An antibody Fv against a Methylobacterium HigA antidote protein

The binder covered a patch of short helices and connecting loops on a HigA family addiction module antidote protein from an unclassified Methylobacterium. Leucine and methionine side chains lay there among aspartates and arginines. All structures and outcomes here were computed, and none was confirmed by experiment.

Target sequence: MPIMSYRLQNPGHPGGYVLRNVIEPRDLTVMDAASLLDVPRQALFDFLNEKVPLTAELAFRIETVFGIEMETLMDMQTQFDIAEARKQFQPLRTELAAKARAPMPGSAQQPADIPMRTVVRRSSALA

Starting Fv: VH: EVQLQQSGAELVKPGASVKLSCKASGYTFTKAWIYWVKQRPGQGPEWIGEILPSFDFIKFNEKFKSKATLTVDKSSSTAYIQLSSLTSEDSAVYYCSSLRRHRKRYTIDEYWGQGTTLTVSS VL: DVVMTQTPKFLLVSAGDRVTITCKASQSVDDMVAWYQQKPGQSPKLLIYYASTRYTGVPDRFTGSGYGTDFTFTISAVQAEDLAVYFCQQMDSSPYTFGGGTKLEIK

A model of the two together, with the target as the first chain:
């Protein structure tokens, strides 16, 4: 059966989600939240300003203190990372596609001459 | 008008326990940190620990972790510190303080109780 | 624990003098320093927070500055009512440690 997936066009970083939907509604400062989560202030600030990715430990701390499921937060980070990687590596996609279509050098024994490239199967899961 | 009213002076014997209170009024009790400070004569103040009444989350100075217990009663807007296994080194003035940080522009509100004198004497 | 080294321990000055008190932190505390005034028999009173922000109702003669490890508190023209002990406190990392204090007396 084909696996279909969906792709968010511009998935948000979980840092902004936590700031707007977890911290601000509780009338907490970043300093208050960092103390509750027992993390360095600057580390939390960088996450909430979307400068660093969510770690599993921080996701666990946020779930423990604020009740937001760590799966939800980690899924947001994953979707953000996928979207950013696709933007970042777009030129590589073109280069790899060109190499995959290149004629093999000079022989019926082509397997030894094929560059060691992984044929990536892209599976889509229906979302 | 914000007020932190602390319980009266205590004279206790070594080895006893004591529970000091800090009743808050004039602000939203659950939105400000309550912290406790110990001050012995001729010495600088020492931060004991803190609690945010809207959360069951307490931080202690490790020095006081086995000595002090912090609690709150949200219905009466009162914070408590219990000191156990008292010695003469526990004789001090104990202050409660309330600290609320505001998201806009690094502003804070901070208030202090009048202090409670604890004397541990044989 | 962050150690706050406060100097001097004692000042005897005349009214109108400029007073400078320093605190040095054993590690960076960014701008997370508060300054307190404690008059005899009273609880501490916040004067300055975040190193340089004057608390509500505090006269302009009280100022603070610094970032990282070195912090300065200044009274530009001391008045008789400024007789007190002054403390710094770092609020960056628990335990939130205090300086040893500076006793200010007025001739």

H: and L: mark the binder's heavy and light chains, each numbered sequentially, and unprefixed residues belong to the target. Each round was compared with the working design, the best so far.

Round 1 tried H:Lys59→Asp + L:Met91→Arg. The lysine formed a salt bridge with Asp38, while the methionine had no stable contact. The predicted loss was large, and the complex could not be modelled reliably. An aspartate facing Asp38 probably turned attraction into repulsion, though the arginine may have contributed.

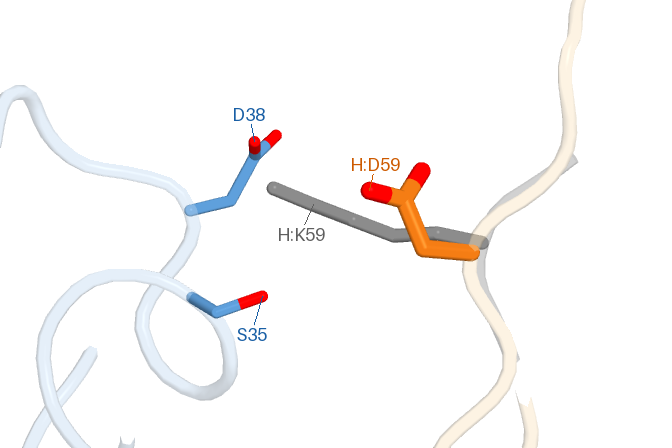
H:Lys59→Asp overlaid on the earlier pose near Ser35 and Asp38, with the old side chain gray, the new one orange and target residues blue. Dashes in these pictures mark polar contacts in a single prediction; the text goes by what most predictions agree on, which may be fewer bonds.

Round 2 made H:Arg103→Leu + L:Tyr96→Gln. The arginine paired with Asp27 and lay against Glu24, Leu28 and Thr29, and the tyrosine grazed Ser35. Predicted affinity decreased sharply, with no dependable pose. Leucine could not have supplied the charge this acidic stretch seemed to favor.

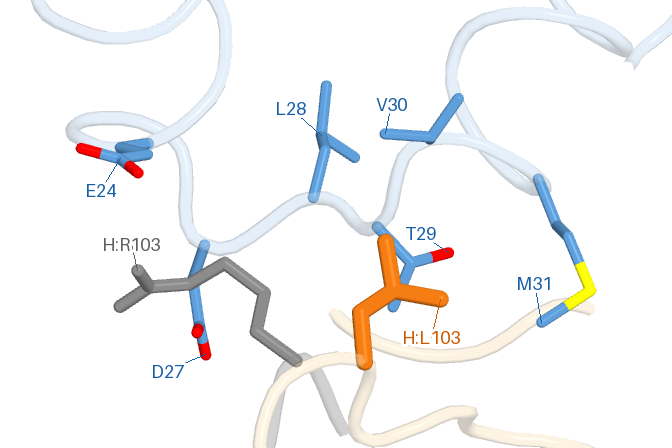
H:Arg103→Leu overlaid on the earlier pose, beside Glu24 and Asp27 through Met31.

In round 3, L:Tyr50→Asp + L:Tyr96→Phe changed the tyrosines resting on Met31 and brushing Ser35, respectively. The pair was computed to be unfavorable and left the pose uncertain. Aspartate was plausibly a poor neighbor for methionine, and phenylalanine lacked a hydroxyl to offer the serine.

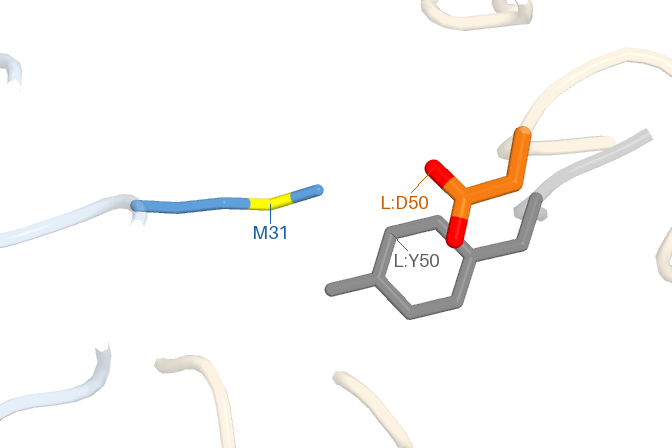
L:Tyr50→Asp beside Met31.

Round 4 combined H:Phe55→Tyr + L:Met91→Leu. The phenylalanine nestled among Arg26, Leu28, Leu36, Val65 and Phe66, whereas the methionine made no lasting contact. The substitutions were predicted to be harmless but were not adopted. Tyrosine kept Leu28, Leu36 and Phe66, perhaps enough of the hydrophobic patch, and H:Arg103 switched its salt bridge from Asp27 to Glu24.

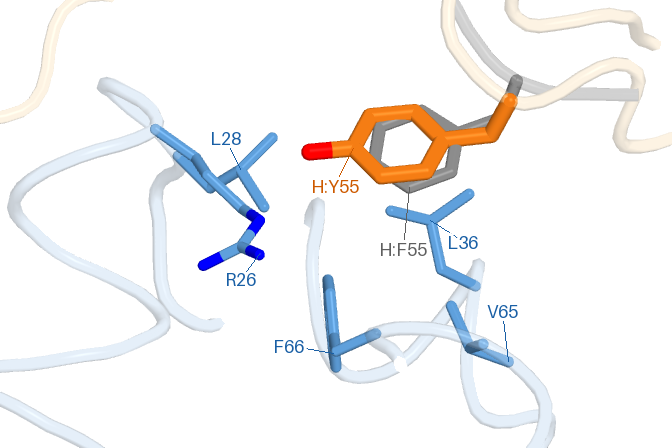
H:Phe55→Tyr among Arg26, Leu28, Leu36, Val65 and Phe66.

Round 5 introduced H:Phe57→His + L:Thr53→Asn, replacing a ring on Leu36 and a threonine clear of the target. This was predicted to strengthen binding and became the working design. Histidine still covered Leu36, and asparagine found no partner. The H:Lys31 salt bridge to Asp27 and the H:Glu50 hydrogen bond to Ser35 disappeared, so the contacts did not explain the gain.

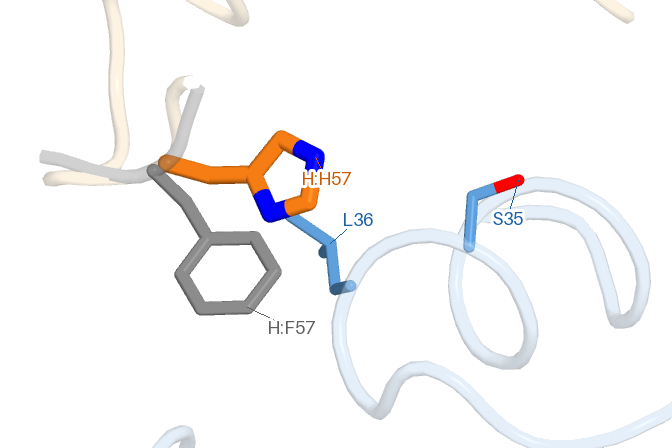
H:Phe57→His near Ser35 and Leu36.

Round 6 tested H:Arg103→His + L:Met32→Trp. The arginine had bridged to Asp27 and touched Glu24, Leu28 and Thr29, while the methionine lay against Met31 and Arg41. Predicted affinity decreased. Tryptophan retained both neighbors, and histidine hydrogen-bonded to the Leu28 backbone but formed no salt bridge. The missing charge was a likely cause, even though H:Lys31 regained Asp27.

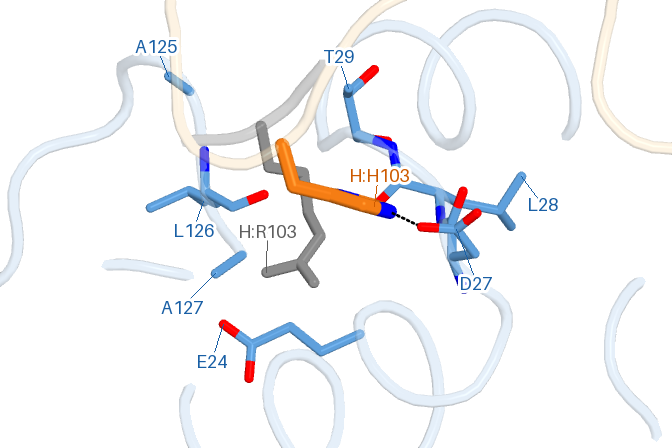
H:Arg103→His with Glu24, Asp27, Leu28, Thr29 and Ala125 through Ala127.

In round 7, H:Leu52→Met + H:His57→Tyr replaced side chains that both leaned on Leu36. The result was a predicted loss. The binder shifted, with methionine just reaching Glu24 and tyrosine meeting Gly16, Leu19 and the target's Glu50, to which it hydrogen-bonded. The longer side chains may have fitted poorly around Leu36.

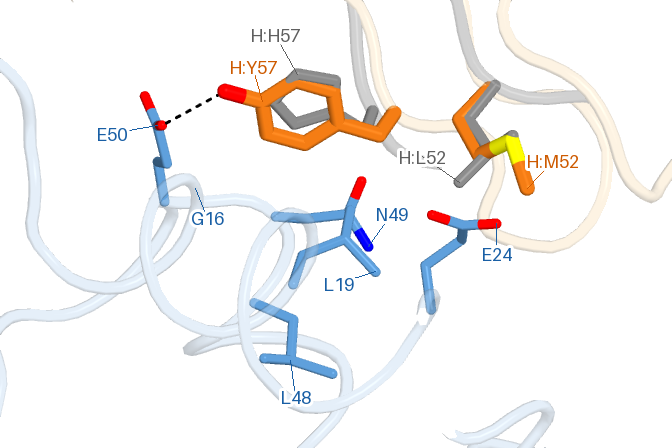
H:Leu52→Met + H:His57→Tyr near Gly16, Leu19, Glu24 and Glu50, with the old binder overlaid on the new pose.

Round 8 brought H:Trp33→Leu + L:Tyr50→Val. The tryptophan hydrogen-bonded to Asp32 and spread across Asp32, Ser35 and Leu36, and the tyrosine touched Met31. These were computed to be strongly unfavorable, and no credible pose emerged. Losing the indole's broad face and hydrogen-bond donor probably mattered, though the tyrosine went too.

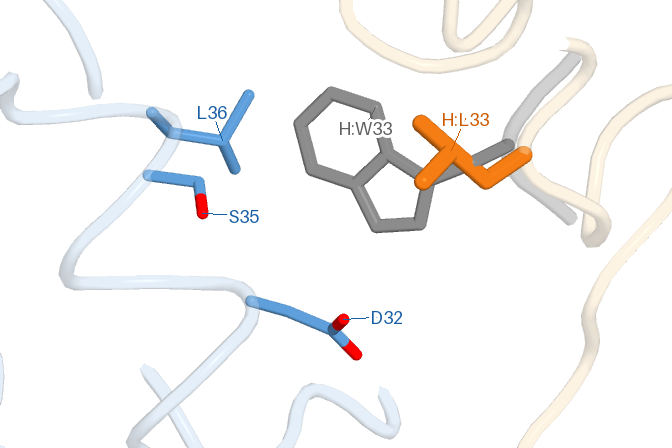
H:Trp33→Leu overlaid on the earlier pose at Asp32, Ser35 and Leu36.

Round 9 paired H:Phe55→Tyr + H:Tyr106→Gly. The phenylalanine contacted Leu28, Leu36, Val65 and Phe66, while the old tyrosine skimmed Met31. Predicted affinity increased, and both were carried forward. The new tyrosine kept all but Val65, glycine made no contact, and L:Tyr96 replaced L:Tyr50 against Met31. Since H:Phe55→Tyr had appeared in a neutral pair, glycine may have helped by freeing the loop, but it was never tested alone.

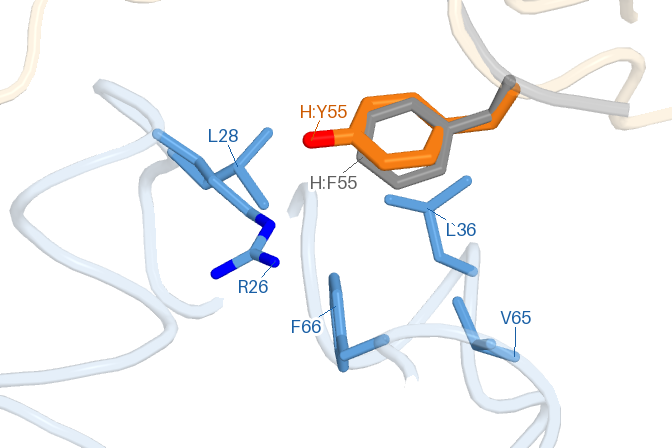
H:Phe55→Tyr with Arg26, Leu28, Leu36, Val65 and Phe66.

Round 10 tried H:Trp33→Phe + H:His102→Asp. The tryptophan held Asp32, Ser35 and Leu36, and the histidine lightly touched Thr29. A large predicted loss followed. The pose moved, phenylalanine met only Asp32, aspartate had no partner, and H:Arg101 and H:Arg103 lost their salt bridges despite new hydrogen bonds elsewhere. A ring without the indole NH may have been insufficient, or the added acid may have been repelled.

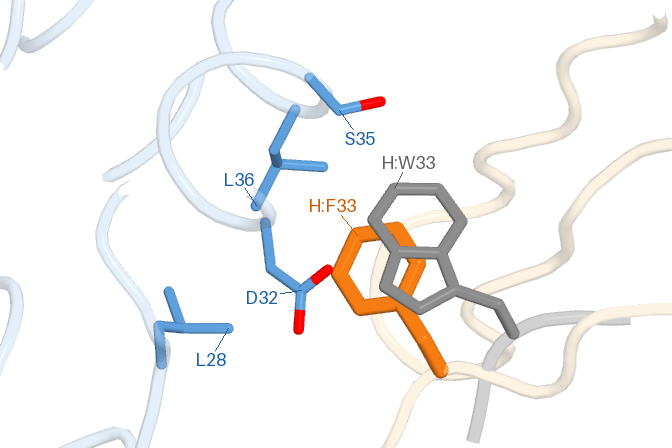
H:Trp33→Phe near Leu28, Asp32, Ser35 and Leu36.

Round 11 made H:Thr28→Ile + L:Met91→Leu, where the threonine had no regular partner and the methionine grazed Met31. Predicted binding was essentially unchanged, and the working design stood. Isoleucine stayed off the target and leucine made the same glancing contact, consistent with peripheral positions.

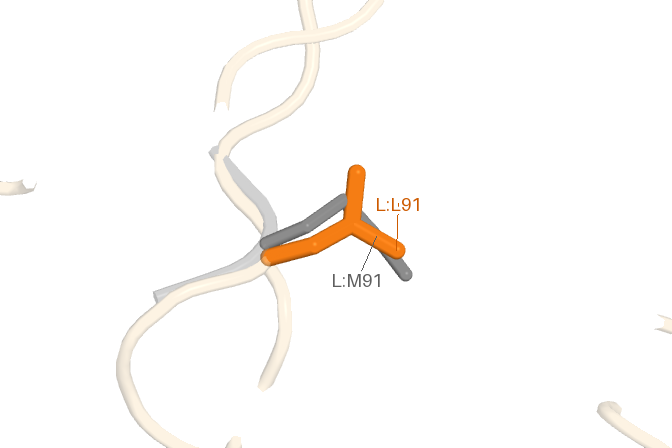
L:Met91→Leu, with no target residue close enough to draw.

In round 12, H:Arg101→Ile + L:Asp92→Lys altered an arginine that paired with Asp32 and lay along Thr29 and Met31, and an aspartate that paired with Arg41. This was predicted to be very harmful, leaving no trustworthy pose. Neither replacement could keep its salt bridge, and lysine presumably repelled Arg41.

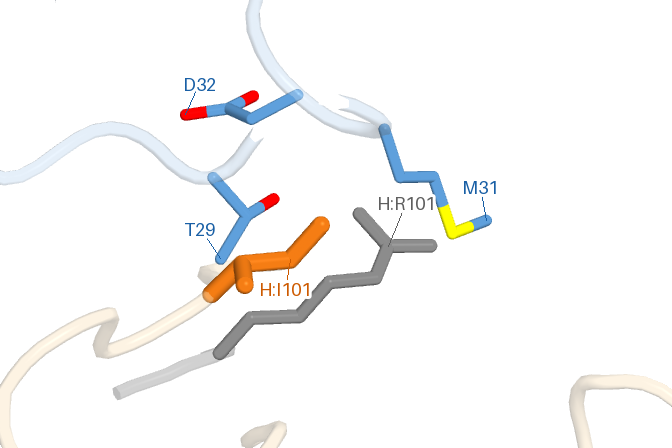
H:Arg101→Ile beside Thr29, Met31 and Asp32.

Round 13 tested H:Tyr55→Asn + L:Tyr96→Phe. The heavy-chain tyrosine covered Leu28, Leu36 and Phe66, while the light-chain one touched Met31 and hydrogen-bonded to Ser35. Predicted affinity fell steeply, and the binder could not be placed with confidence. Asparagine was probably too small and polar for the hydrophobic patch, and phenylalanine could not bond to Ser35.

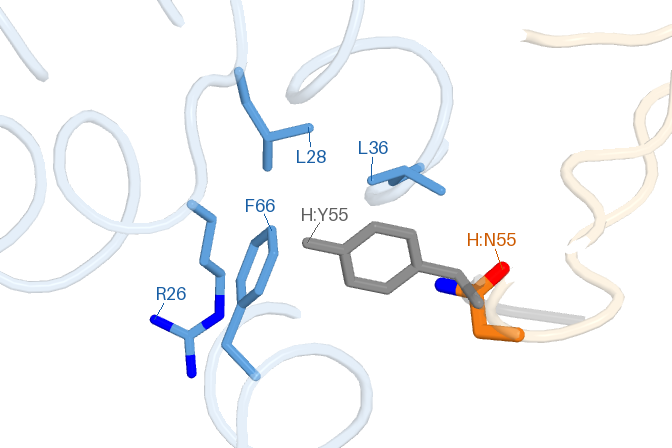
H:Tyr55→Asn overlaid on the earlier pose among Arg26, Leu28, Leu36 and Phe66.

Round 14 combined H:Lys59→Ala + H:Arg103→His, at residues then salt-bridged to Asp38 and Glu24, respectively. The pair was predicted to weaken binding greatly. Alanine lost contact, histidine only brushed Glu24, Leu28 and Thr29, and L:Tyr96 left Met31. Shedding positive charge at both positions was the likely reason.

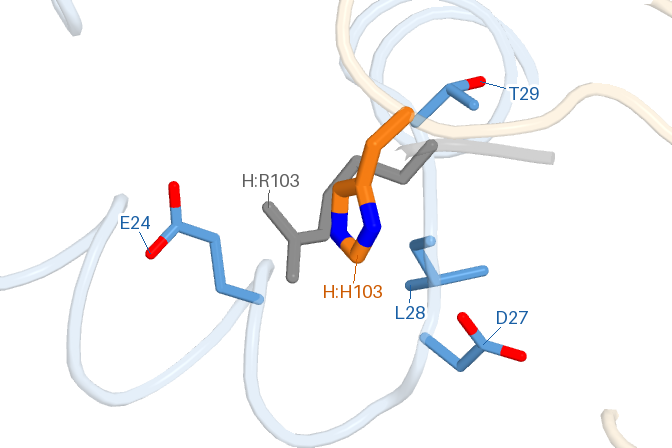
H:Arg103→His near Glu24, Asp27, Leu28 and Thr29.

Round 15 introduced H:Leu99→Val + L:Met91→Leu. The heavy-chain leucine had no persistent contact, and the methionine only just reached Met31. This gave a predicted gain and a new working design. Valine stayed off the target, but L:Leu91 now settled against Met31. H:Arg103 and H:Lys104 gained backbone hydrogen bonds with Asp27 as H:Arg100 lost its salt bridge there. L:Met91→Leu had twice appeared in neutral pairs, so valine may have reshaped the loop, or the two acted together.

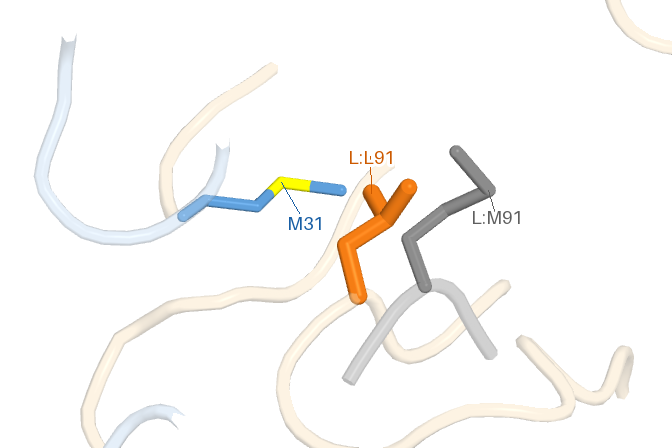
L:Met91→Leu beside Met31.

Round 16 tried H:Arg101→Trp + L:Leu91→Phe. The arginine paired with Asp32 and touched Thr29 and Met31, and the leucine also met Met31. The predicted loss was severe. Both rings contacted Met31 and reached Arg41, but the Asp32 salt bridge vanished, as did the contacts of H:Leu52 with Leu36 and H:Tyr55 with Phe66. Added bulk apparently could not replace the charge and may have disturbed nearby packing.

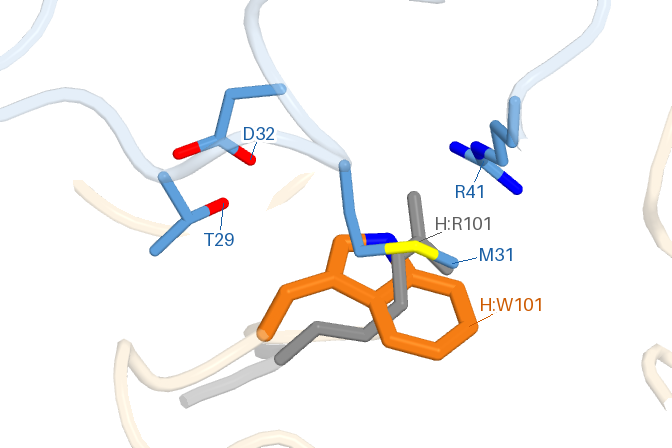
H:Arg101→Trp near Thr29, Met31, Asp32 and Arg41, with the old binder overlaid on the new pose.

The best design came from round 15 and carried H:Phe55→Tyr + H:Phe57→His + H:Leu99→Val + H:Tyr106→Gly + L:Thr53→Asn + L:Met91→Leu. It showed a large predicted gain over the start, with a confidently modelled interface.

Final Fv: VH: EVQLQQSGAELVKPGASVKLSCKASGYTFTKAWIYWVKQRPGQGPEWIGEILPSYDHIKFNEKFKSKATLTVDKSSSTAYIQLSSLTSEDSAVYYCSSVRRHRKRGTIDEYWGQGTTLTVSS VL: DVVMTQTPKFLLVSAGDRVTITCKASQSVDDMVAWYQQKPGQSPKLLIYYASNRYTGVPDRFTGSGYGTDFTFTISAVQAEDLAVYFCQQLDSSPYTFGGGTKLEIK

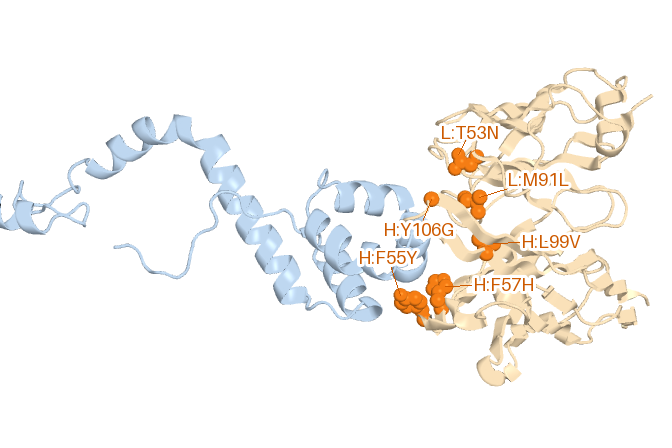
The final complex, with the target pale blue, the binder pale orange and side chains that differ from the start as orange spheres.

Although every substitution was tested in a pair, the predictions consistently favored complementary charge: H:Lys59 for Asp38, H:Arg101 for Asp32, H:Arg103 for Glu24 and Asp27, and L:Asp30 and L:Asp92 for Arg41. They favored H:Trp33 across Asp32, Ser35 and Leu36, phenylalanine or tyrosine at H:55 against Leu36 and Phe66, and compact H:Leu52 and H:His57 on Leu36. Around Met31 they favored L:Met32, L:Leu91 and L:Tyr96, whose hydroxyl also reached Ser35, with smaller residues at H:99 and H:106 possibly helping the loop settle. They argued against neutralizing or reversing the paired charges, shrinking H:Trp33, putting a small polar residue at H:55, or crowding Leu36 and Met31 with larger side chains.